The target was a 4-oxalocrotonate tautomerase domain-containing protein from Micrococcaceae: MPHPYPQVLDVQVKDAKTKDTAISTAVQELIPEAVRSRTGISVTRRSITDFQVAVDVSVPCGEIHERVRI

The starting binder was an antibody Fv: VH: EVQLVESGGDLVKPGGSLKLSCAASGFTFSSYWMSWVRQTPDKRLEWVATILGIGGTTYYPDTVKGRFTISRDNAKNTLYLQMSSLKSEDTAMYYCTRWPPATRFFYLYMEYWGQGTSVTVSS VL: NIMMTQSPSSLAVSAGEKVTMNCKSSQSLLLPPFGKNALAWYQQKPGQSPKLLIYWASTRASGVPDRFTGSGSGTDFTLTISSVQTEDLAVYYCHQTNSFSSNTFGGGTKLEIK

Computed backbone of the complex, before any changes:
């Protein structure tokens, strides 16, 4: 009986040129679990360089919501 | 410009093996999900395998699971499909496909398709 | 697996006519509560690879002419071509990704121009 596990990825970006690619890559890694569990994905900025990308039950399935928690 | 060029299709006997390649250019290869989709002689389309970007996670339908292996070499910008225990029903045109990036929404479709490489499994 | 059924399997029309073709899924493709359907349409012209036409059941991909309209929700979807052009000769496929790990295509509808 396989159980899906929530996935959280911590992303550190080095500069603005690579930020969107790094975040998009992390989101894409989590989409299969998000669809399976019928949830969305949150992208939380923790600092200028640090983001948390997570499967998030509070986000509607099919959506990616940005948040700030510095 | 995005280009996907498949190669390696051939005529093989049942039970044989074959490795397909897809050369990718015009985008940051490692950042994208890639899939193989086949089109059988009756023109039906069947998804065959998906590999995720950096994580390398793979997905297969039951019809090919255990016989086919999708892989990628990000240094060579090349996607592969290793096929073994081939059956006549594996006869098809095999397409390499790229999925789009995600930003606000899950964009769940195959954005770009290569021209295909032909595989025939026949005695 | 989510089964995808397209109808008709083929049809022929004169240029300028309106064409409607259908796609039915065995399960809902709606992504709740988002309200979008995980359904795409592809066009495959003779001798070419499939090309994305419509995603989310009703959103045209970049460069797709206004005459192509996708509609429907849940399990019943329609592709309409309001005034068929000769270059629209193709097979049209629907594709579901609501079951990501077993995404499936419809059997196709072949459009011919008389």
């Amino acid at each position: 009986m396989p159980h899906p596990y929530p996935q959280v990825l911590d992303v550190q970006v080095k500069d603005a040129k690579t930020k969107d690619t790094a975040i998009s890559t992390a989101v894409q890694e989590l989409i299969p679990e998000a669809v399976r569990s019928r949830t969305g994905i949150s992208v939380t900025r923790r600092s200028i360089t640090d983001f948390q990308v997570a499967v998030d039950v509070s986000v509607p399935c099919g959506e990616i919501h940005e948040r700030v928690r510095i | 410009e995005v280009q996907l060029v498949e190669s390696g299709g051939d005529l093989v006997k049942p039970g044989g093996s074959l490795k397909l390649s897809c050369a990718a250019s015009g985008f940051t290869f490692s950042s994208y999900w890639m899939s193989w989709v086949r089109q059988t002689p009756d023109k039906r389309l069947e998804w065959v395998a998906t590999i995720l970007g950096i994580g390398g996670t793979t997905y297969y339908p039951d019809t090919v699971k255990g016989r086919f292996t999708i892989s990628r070499d990000n240094a060579k910008n090349t996607l592969y499909l290793q096929m073994s225990s081939l059956k006549s029903e594996d006869t098809a045109m095999y397409y390499c496909t790229r999925w789009p990036p995600a930003t606000r929404f899950f964009y769940l479709y195959m954005e770009y398709w290569g021209q295909g490489t032909s595989v025939t499994v026949s005695s | 697996n989510i089964m995808m059924t397209q109808s008709p399997s083929s049809l022929a029309v004169s240029a300028g006519e309106k064409v409607t073709m259908n796609c039915k899924s065995s399960q809902s493709l709606l992504l709740p509560p988002f309200g979008k359907n995980a359904l795409a349409w592809y066009q495959q012209k003779p001798g070419q690879s499939p090309k994305l036409l419509i995603y989310w059941a009703s959103t045209r991909a970049s460069g797709v002419p206004d005459r192509f309209t996708g509609s429907g929700s849940g399990t019943d979807f329609t592709l309409t071509i309001s005034s068929v052009q000769t270059e629209d000769l193709a097979v049209y496929y629907c594709h579901q990704t609501n079951s990501f790990s077993s995404n499936t295509f419809g059997g196709g509808t072949k459009l011919e121009i008389k």

The site joined a helical stretch of the target, from D20 to V35, with the loops and strands at R38 to I41 and P60 to I64. Binder residues are marked VH or VL and unmarked residues are the target's, with each chain numbered sequentially. Every structure and outcome here was computed, and none was measured. Each variant was built on, and compared with, the best design so far, called the parent.

The first variant was VH G53Y + VH G55S + VL F34W. In CDR-H2, VH G53 grazed E29 and VH G55 hydrogen-bonded to it through the backbone, while VL F34 in CDR-L1 packed on G62 and E63. Predicted affinity was far lower, and no reliable pose emerged. Replacing both glycines may have strained their loop, but the mutations could not be judged separately.

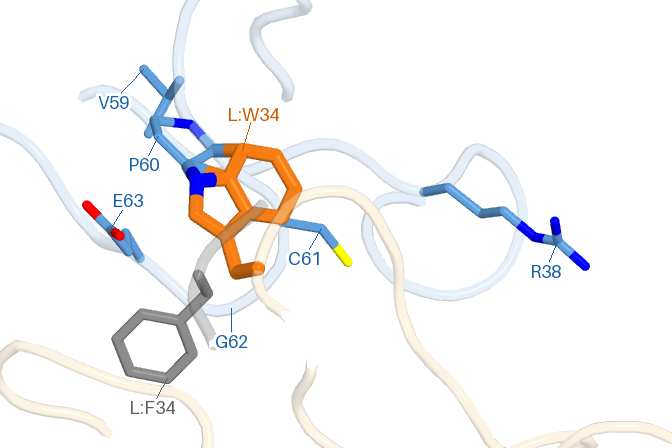
VL F34W near target R38 and V59 to E63, with the old side chain gray, the new one orange and target residues blue. Each close-up shows one of several predicted models, with close polar atoms joined by dashes; the text follows the consensus of the predictions, so the two can differ.

VH R104L altered a CDR-H3 residue whose backbone hydrogen-bonded to that of I64. It scored far below the parent, without a dependable pose. Leucine could make the same backbone bond, so the contacts did not explain the loss; the loop may need a long, charged side chain here.

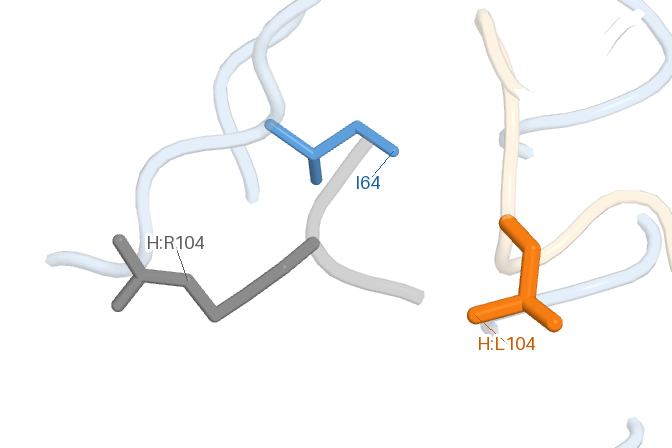
VH R104L beside target I64, with the variant laid onto the parent's pose.

VL P33G removed a CDR-L1 proline that rested on P60. Predicted affinity was higher, and this variant became the parent. The glycine only brushed P60, but neighboring VL P32 now packed on R38. A more flexible backbone probably let the loop settle differently.

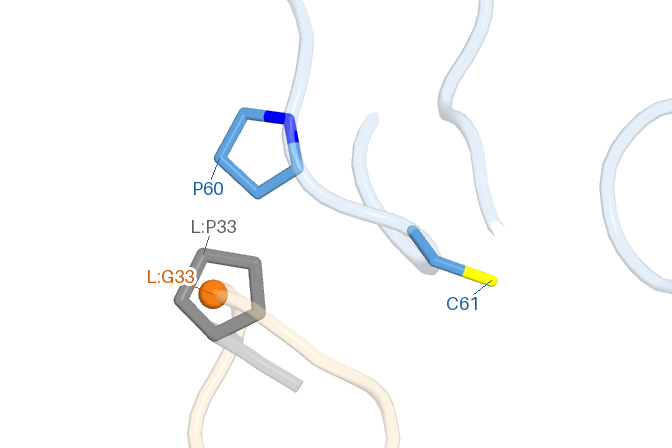
VL P33G beside target P60 and C61.

Next came VH F106W + VL N98D + VL F100N. VH F106 nestled among I31, A34, V35, G40, I41, G62 and I64, with a backbone hydrogen bond to G62. In CDR-L3, VL N98 hydrogen-bonded to R38 and VL F100 lay on target P32. The variant scored far below the parent and could not be placed with confidence. Tryptophan may have overfilled the pocket, or asparagine may have been a poor substitute for a ring against proline.

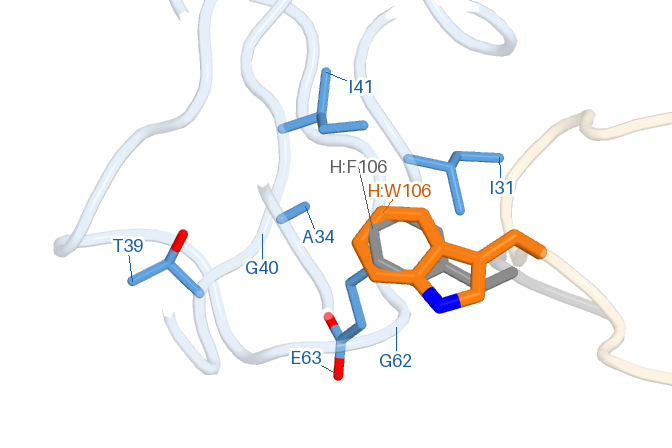
VH F106W among target I31, A34, T39, G40, I41, G62 and E63.

VH P101R replaced a CDR-H3 proline that made only glancing contact with S24 and Q28. It scored above the parent and was carried forward. The arginine hydrogen-bonded to S24, and the backbone of VH A102 gained a bond to Q28 as that of VH S31 lost one. A long hydrogen-bond donor seemed to suit this polar part of the helix.

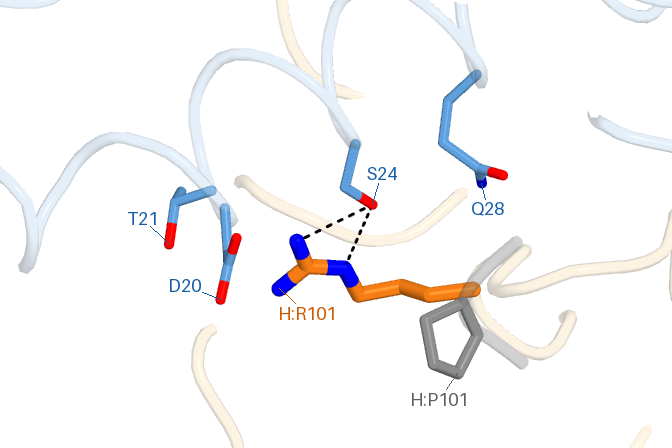
VH P101R near target D20, T21, S24 and Q28.

In VH I54L + VH F106H + VL P32Y, the original residues were an isoleucine on T25, the pocket phenylalanine, and a proline that packed on R38 and C61 and shared a backbone hydrogen bond with C61. Predicted affinity was much lower, and the pose was unresolved. Polar histidine plausibly fitted the hydrophobic pocket badly, though losing the proline could also have reshaped CDR-L1.

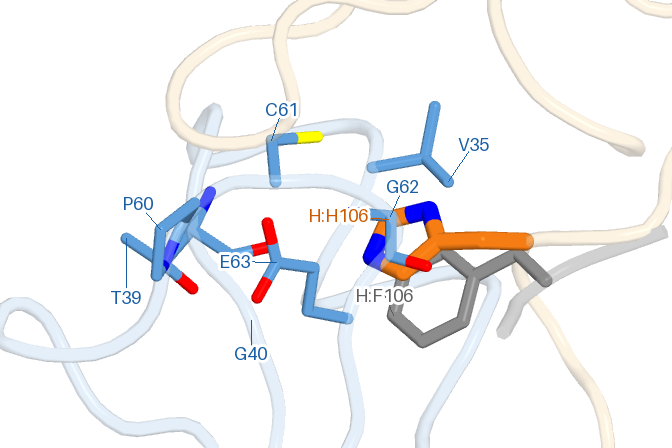
VH F106H near target V35, T39, G40 and P60 to E63, with the variant laid onto the parent's pose.

VH R101W exchanged the arginine bonded to S24 for an aromatic residue. This variant scored below the parent. Tryptophan packed on S24 and Q28, and VH W33 gained a hydrogen bond to the Q28 backbone, but the bond to S24 was gone. Bulk was apparently a poor substitute for a flexible, charged side chain.

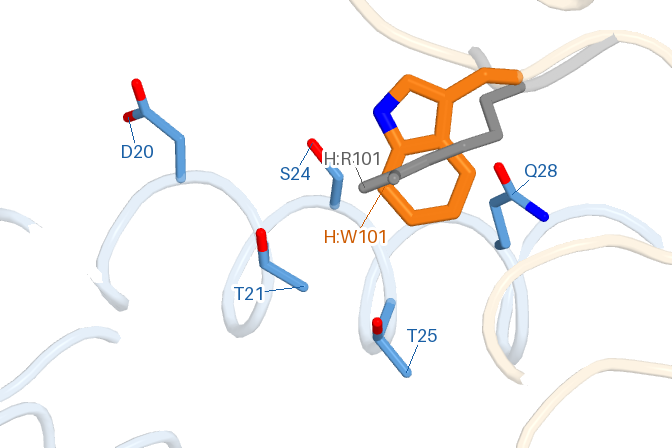
VH R101W near target D20, T21, S24, T25 and Q28.

VL N98D, now alone, put a negative charge where asparagine had engaged R38 through both backbone and side chain. Predicted affinity was essentially unchanged, and the parent was kept. Aspartate retained the backbone bond and formed a salt bridge with R38. The cost of stripping water from the charges may have offset their attraction.

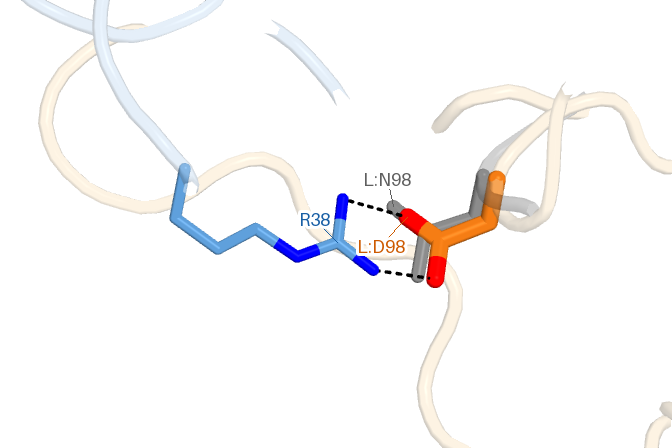
VL N98D beside target R38.

VH I54L + VH A102S + VH R104K combined conservative mutations at residues that respectively packed on T25, bonded to Q28 through the backbone, and paired with the I64 backbone. The variant scored above the parent and replaced it. Leucine reached E29 as well as T25, serine and lysine kept the backbone bonds, and VH W33 bonded to the Q28 backbone, although VL P32 stopped packing on R38 and C61. A closer fit to the helix may have helped, but no single mutation could be credited. Lysine's acceptance was consistent with a preference for positive charge at VH 104.

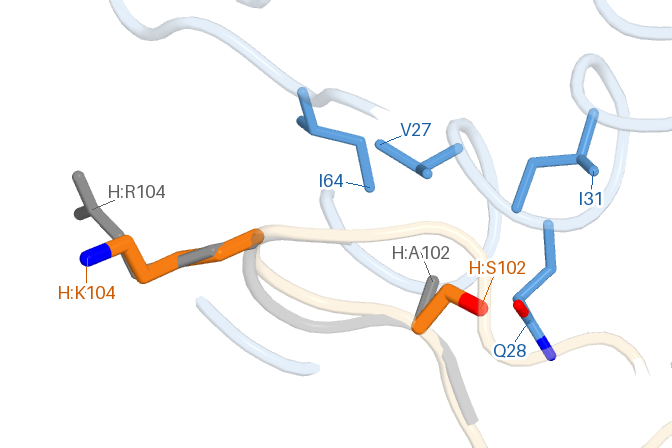
VH A102S + VH R104K near target V27, Q28, I31 and I64.

VH G53S added a small side chain to the glycine that skimmed E29. It scored about level with the parent and was not retained. Serine lightly touched T25 and E29, while VH S31 bonded to Q28 through its backbone and VH R101 packed on Q28. There seemed to be room for a small residue, but little for it to do.

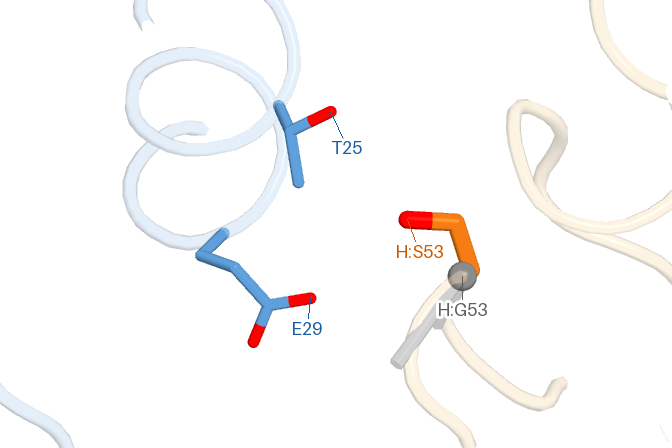
VH G53S beside target T25 and E29.

VH L54I + VH R101P + VH S102A restored starting residues at positions that packed on T25 and E29, bonded to S24, and bonded to Q28. Predicted affinity was far lower. All three now only grazed the target, and renewed packing of VL P32 on R38 did not compensate. Together these positions appeared important for holding the helix.

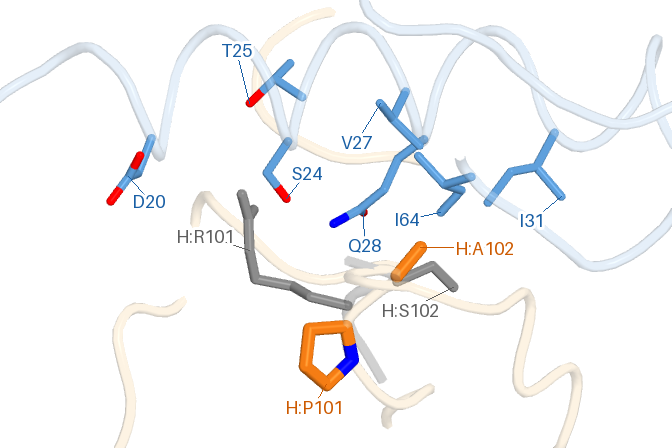
VH S102A + VH R101P near target D20, S24, T25, V27, Q28, I31 and I64.

Another variant was VH Y59A + VH F106W + VH L108E. VH Y59 in CDR-H2 packed on target Y5 and P32, VH F106 filled its pocket, and VH L108 brushed I31 and V35. It scored far below the parent, with no credible pose. Removing a ring, crowding the pocket or placing a charge beside hydrophobic residues could each have been responsible.

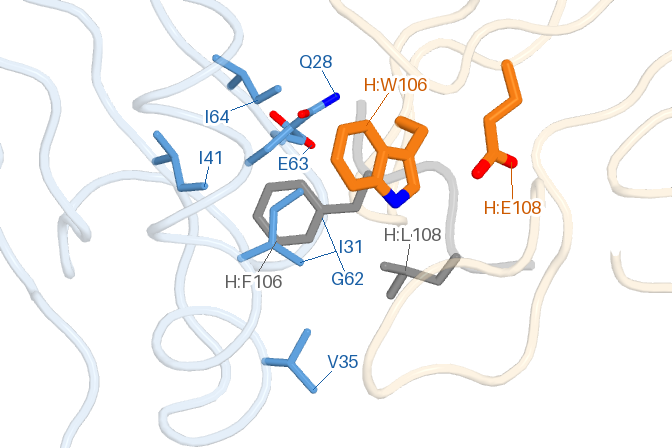
VH F106W + VH L108E near target Q28, I31, V35, I41 and G62 to I64.

VL N98H put a ring in place of the asparagine bonded to R38. Predicted affinity was lower. Histidine made no lasting contact with the target; elsewhere, VH R101 packed on S24 instead of bonding to it, and the VH L54 backbone bonded to E29. Since asparagine and aspartate both held R38, a compact side chain with an accepting oxygen seemed preferable.

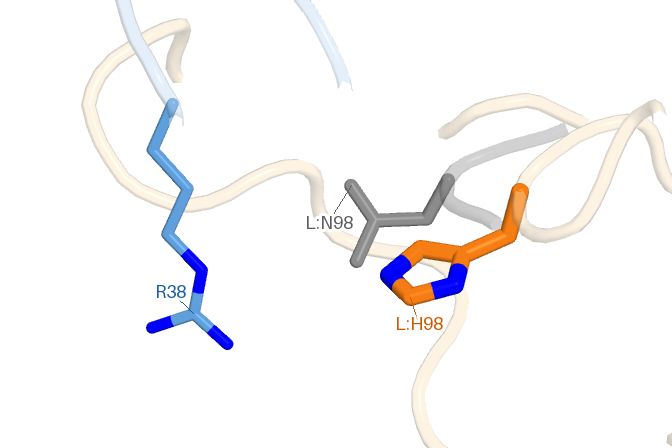
VL N98H beside target R38.

VH Y59W enlarged the ring lying on target Y5 and P32. The result scored below the parent. Tryptophan kept that packing and hydrogen-bonded to Y5, and VL P32 packed on R38, but VH R101 lost its bond to S24. The larger ring may have shifted the binder, although the contacts gave no clear explanation.

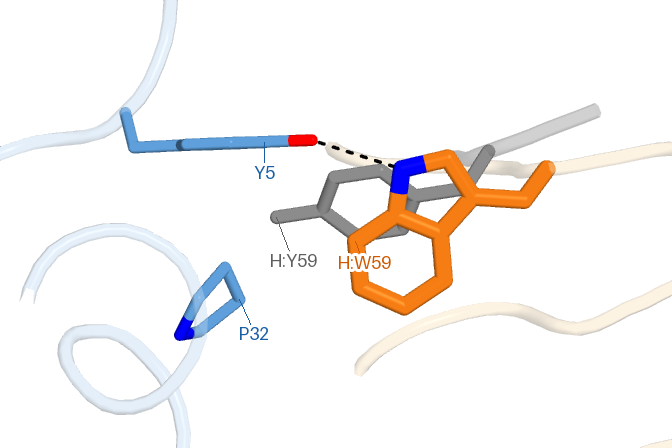
VH Y59W beside target Y5 and P32.

VH Y59F + VL L31F + VL T97S changed the same tyrosine, a leucine packed on C61 and a threonine just touching V35. Predicted affinity stayed about the same, so the parent stood. VH F59 preserved the tyrosine's packing, VL F31 covered C61 and G62, and VL S97 had no steady contact. The tyrosine hydroxyl looked dispensable, unless opposing effects canceled. The bond from VH R101 to S24 vanished here too, suggesting that it was not decisive alone.

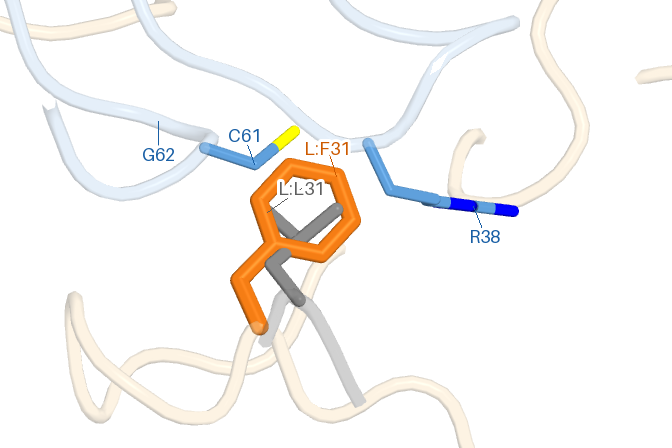
VL L31F near target R38, C61 and G62.

VH S31L + VH F105I + VL F34W replaced a CDR-H1 serine in slight contact with T21 and Q28, a phenylalanine on E63, and another spanning C61 to E63. This variant scored below the parent. Leucine packed on T21, but isoleucine only skimmed G62 to I64, and tryptophan covered G62 and E63 without packing on C61. Poorer coverage of this segment may have outweighed the new contact.

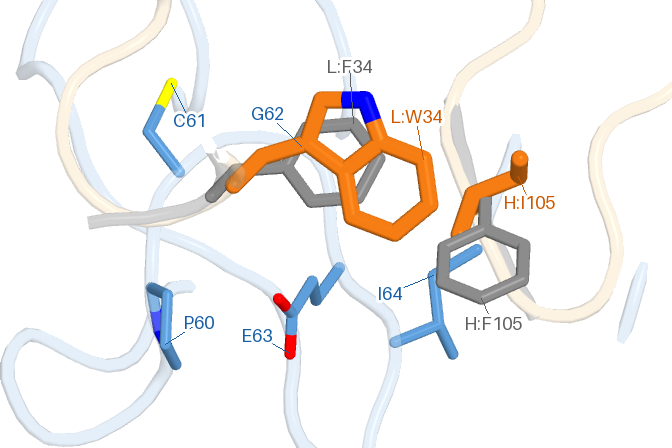
VL F34W + VH F105I near target P60 to I64.

The best design overall carried VH I54L + VH P101R + VH A102S + VH R104K + VL P33G. It had a confidently modeled interface and far higher predicted affinity than the starting Fv.

Its sequence was: VH: EVQLVESGGDLVKPGGSLKLSCAASGFTFSSYWMSWVRQTPDKRLEWVATILGLGGTTYYPDTVKGRFTISRDNAKNTLYLQMSSLKSEDTAMYYCTRWPRSTKFFYLYMEYWGQGTSVTVSS VL: NIMMTQSPSSLAVSAGEKVTMNCKSSQSLLLPGFGKNALAWYQQKPGQSPKLLIYWASTRASGVPDRFTGSGSGTDFTLTISSVQTEDLAVYYCHQTNSFSSNTFGGGTKLEIK

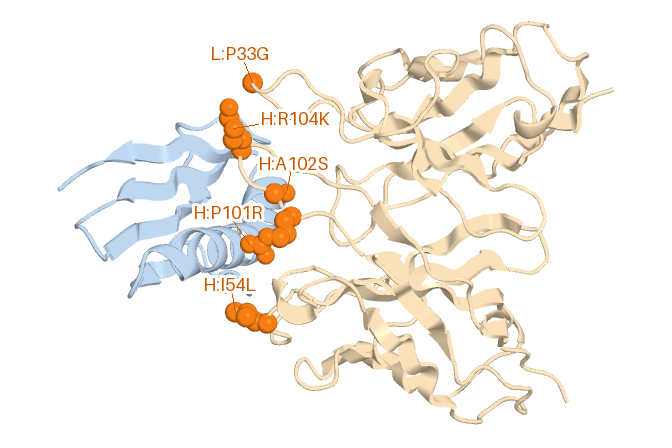
The final complex, with the target pale blue, the binder pale orange and side chains that differ from the start as orange spheres.

The predictions favored a binder anchored by VH F106 in the hydrophobic pocket around I31, V35 and I41, with backbone bonds from VH 104 and VH 106 to I64 and G62. Along the helix they favored arginine at VH 101 near S24, and leucine at VH 54 together with serine at VH 102 and lysine at VH 104. Aromatic residues covered target P32 (VH W33, VL F100, and tyrosine or phenylalanine at VH 59) and the segment around E63 (VH F105 and VL F34). R38 was best met by asparagine or aspartate at VL 98, with a flexible glycine at VL 33 near P60.

The predictions disfavored leucine at VH 104, histidine at VL 98, and tryptophan at VH 59 or VH 101. Every variant that replaced VH F106 also lost its pose, though always alongside other mutations. Larger side chains and added contacts did not reliably raise predicted affinity.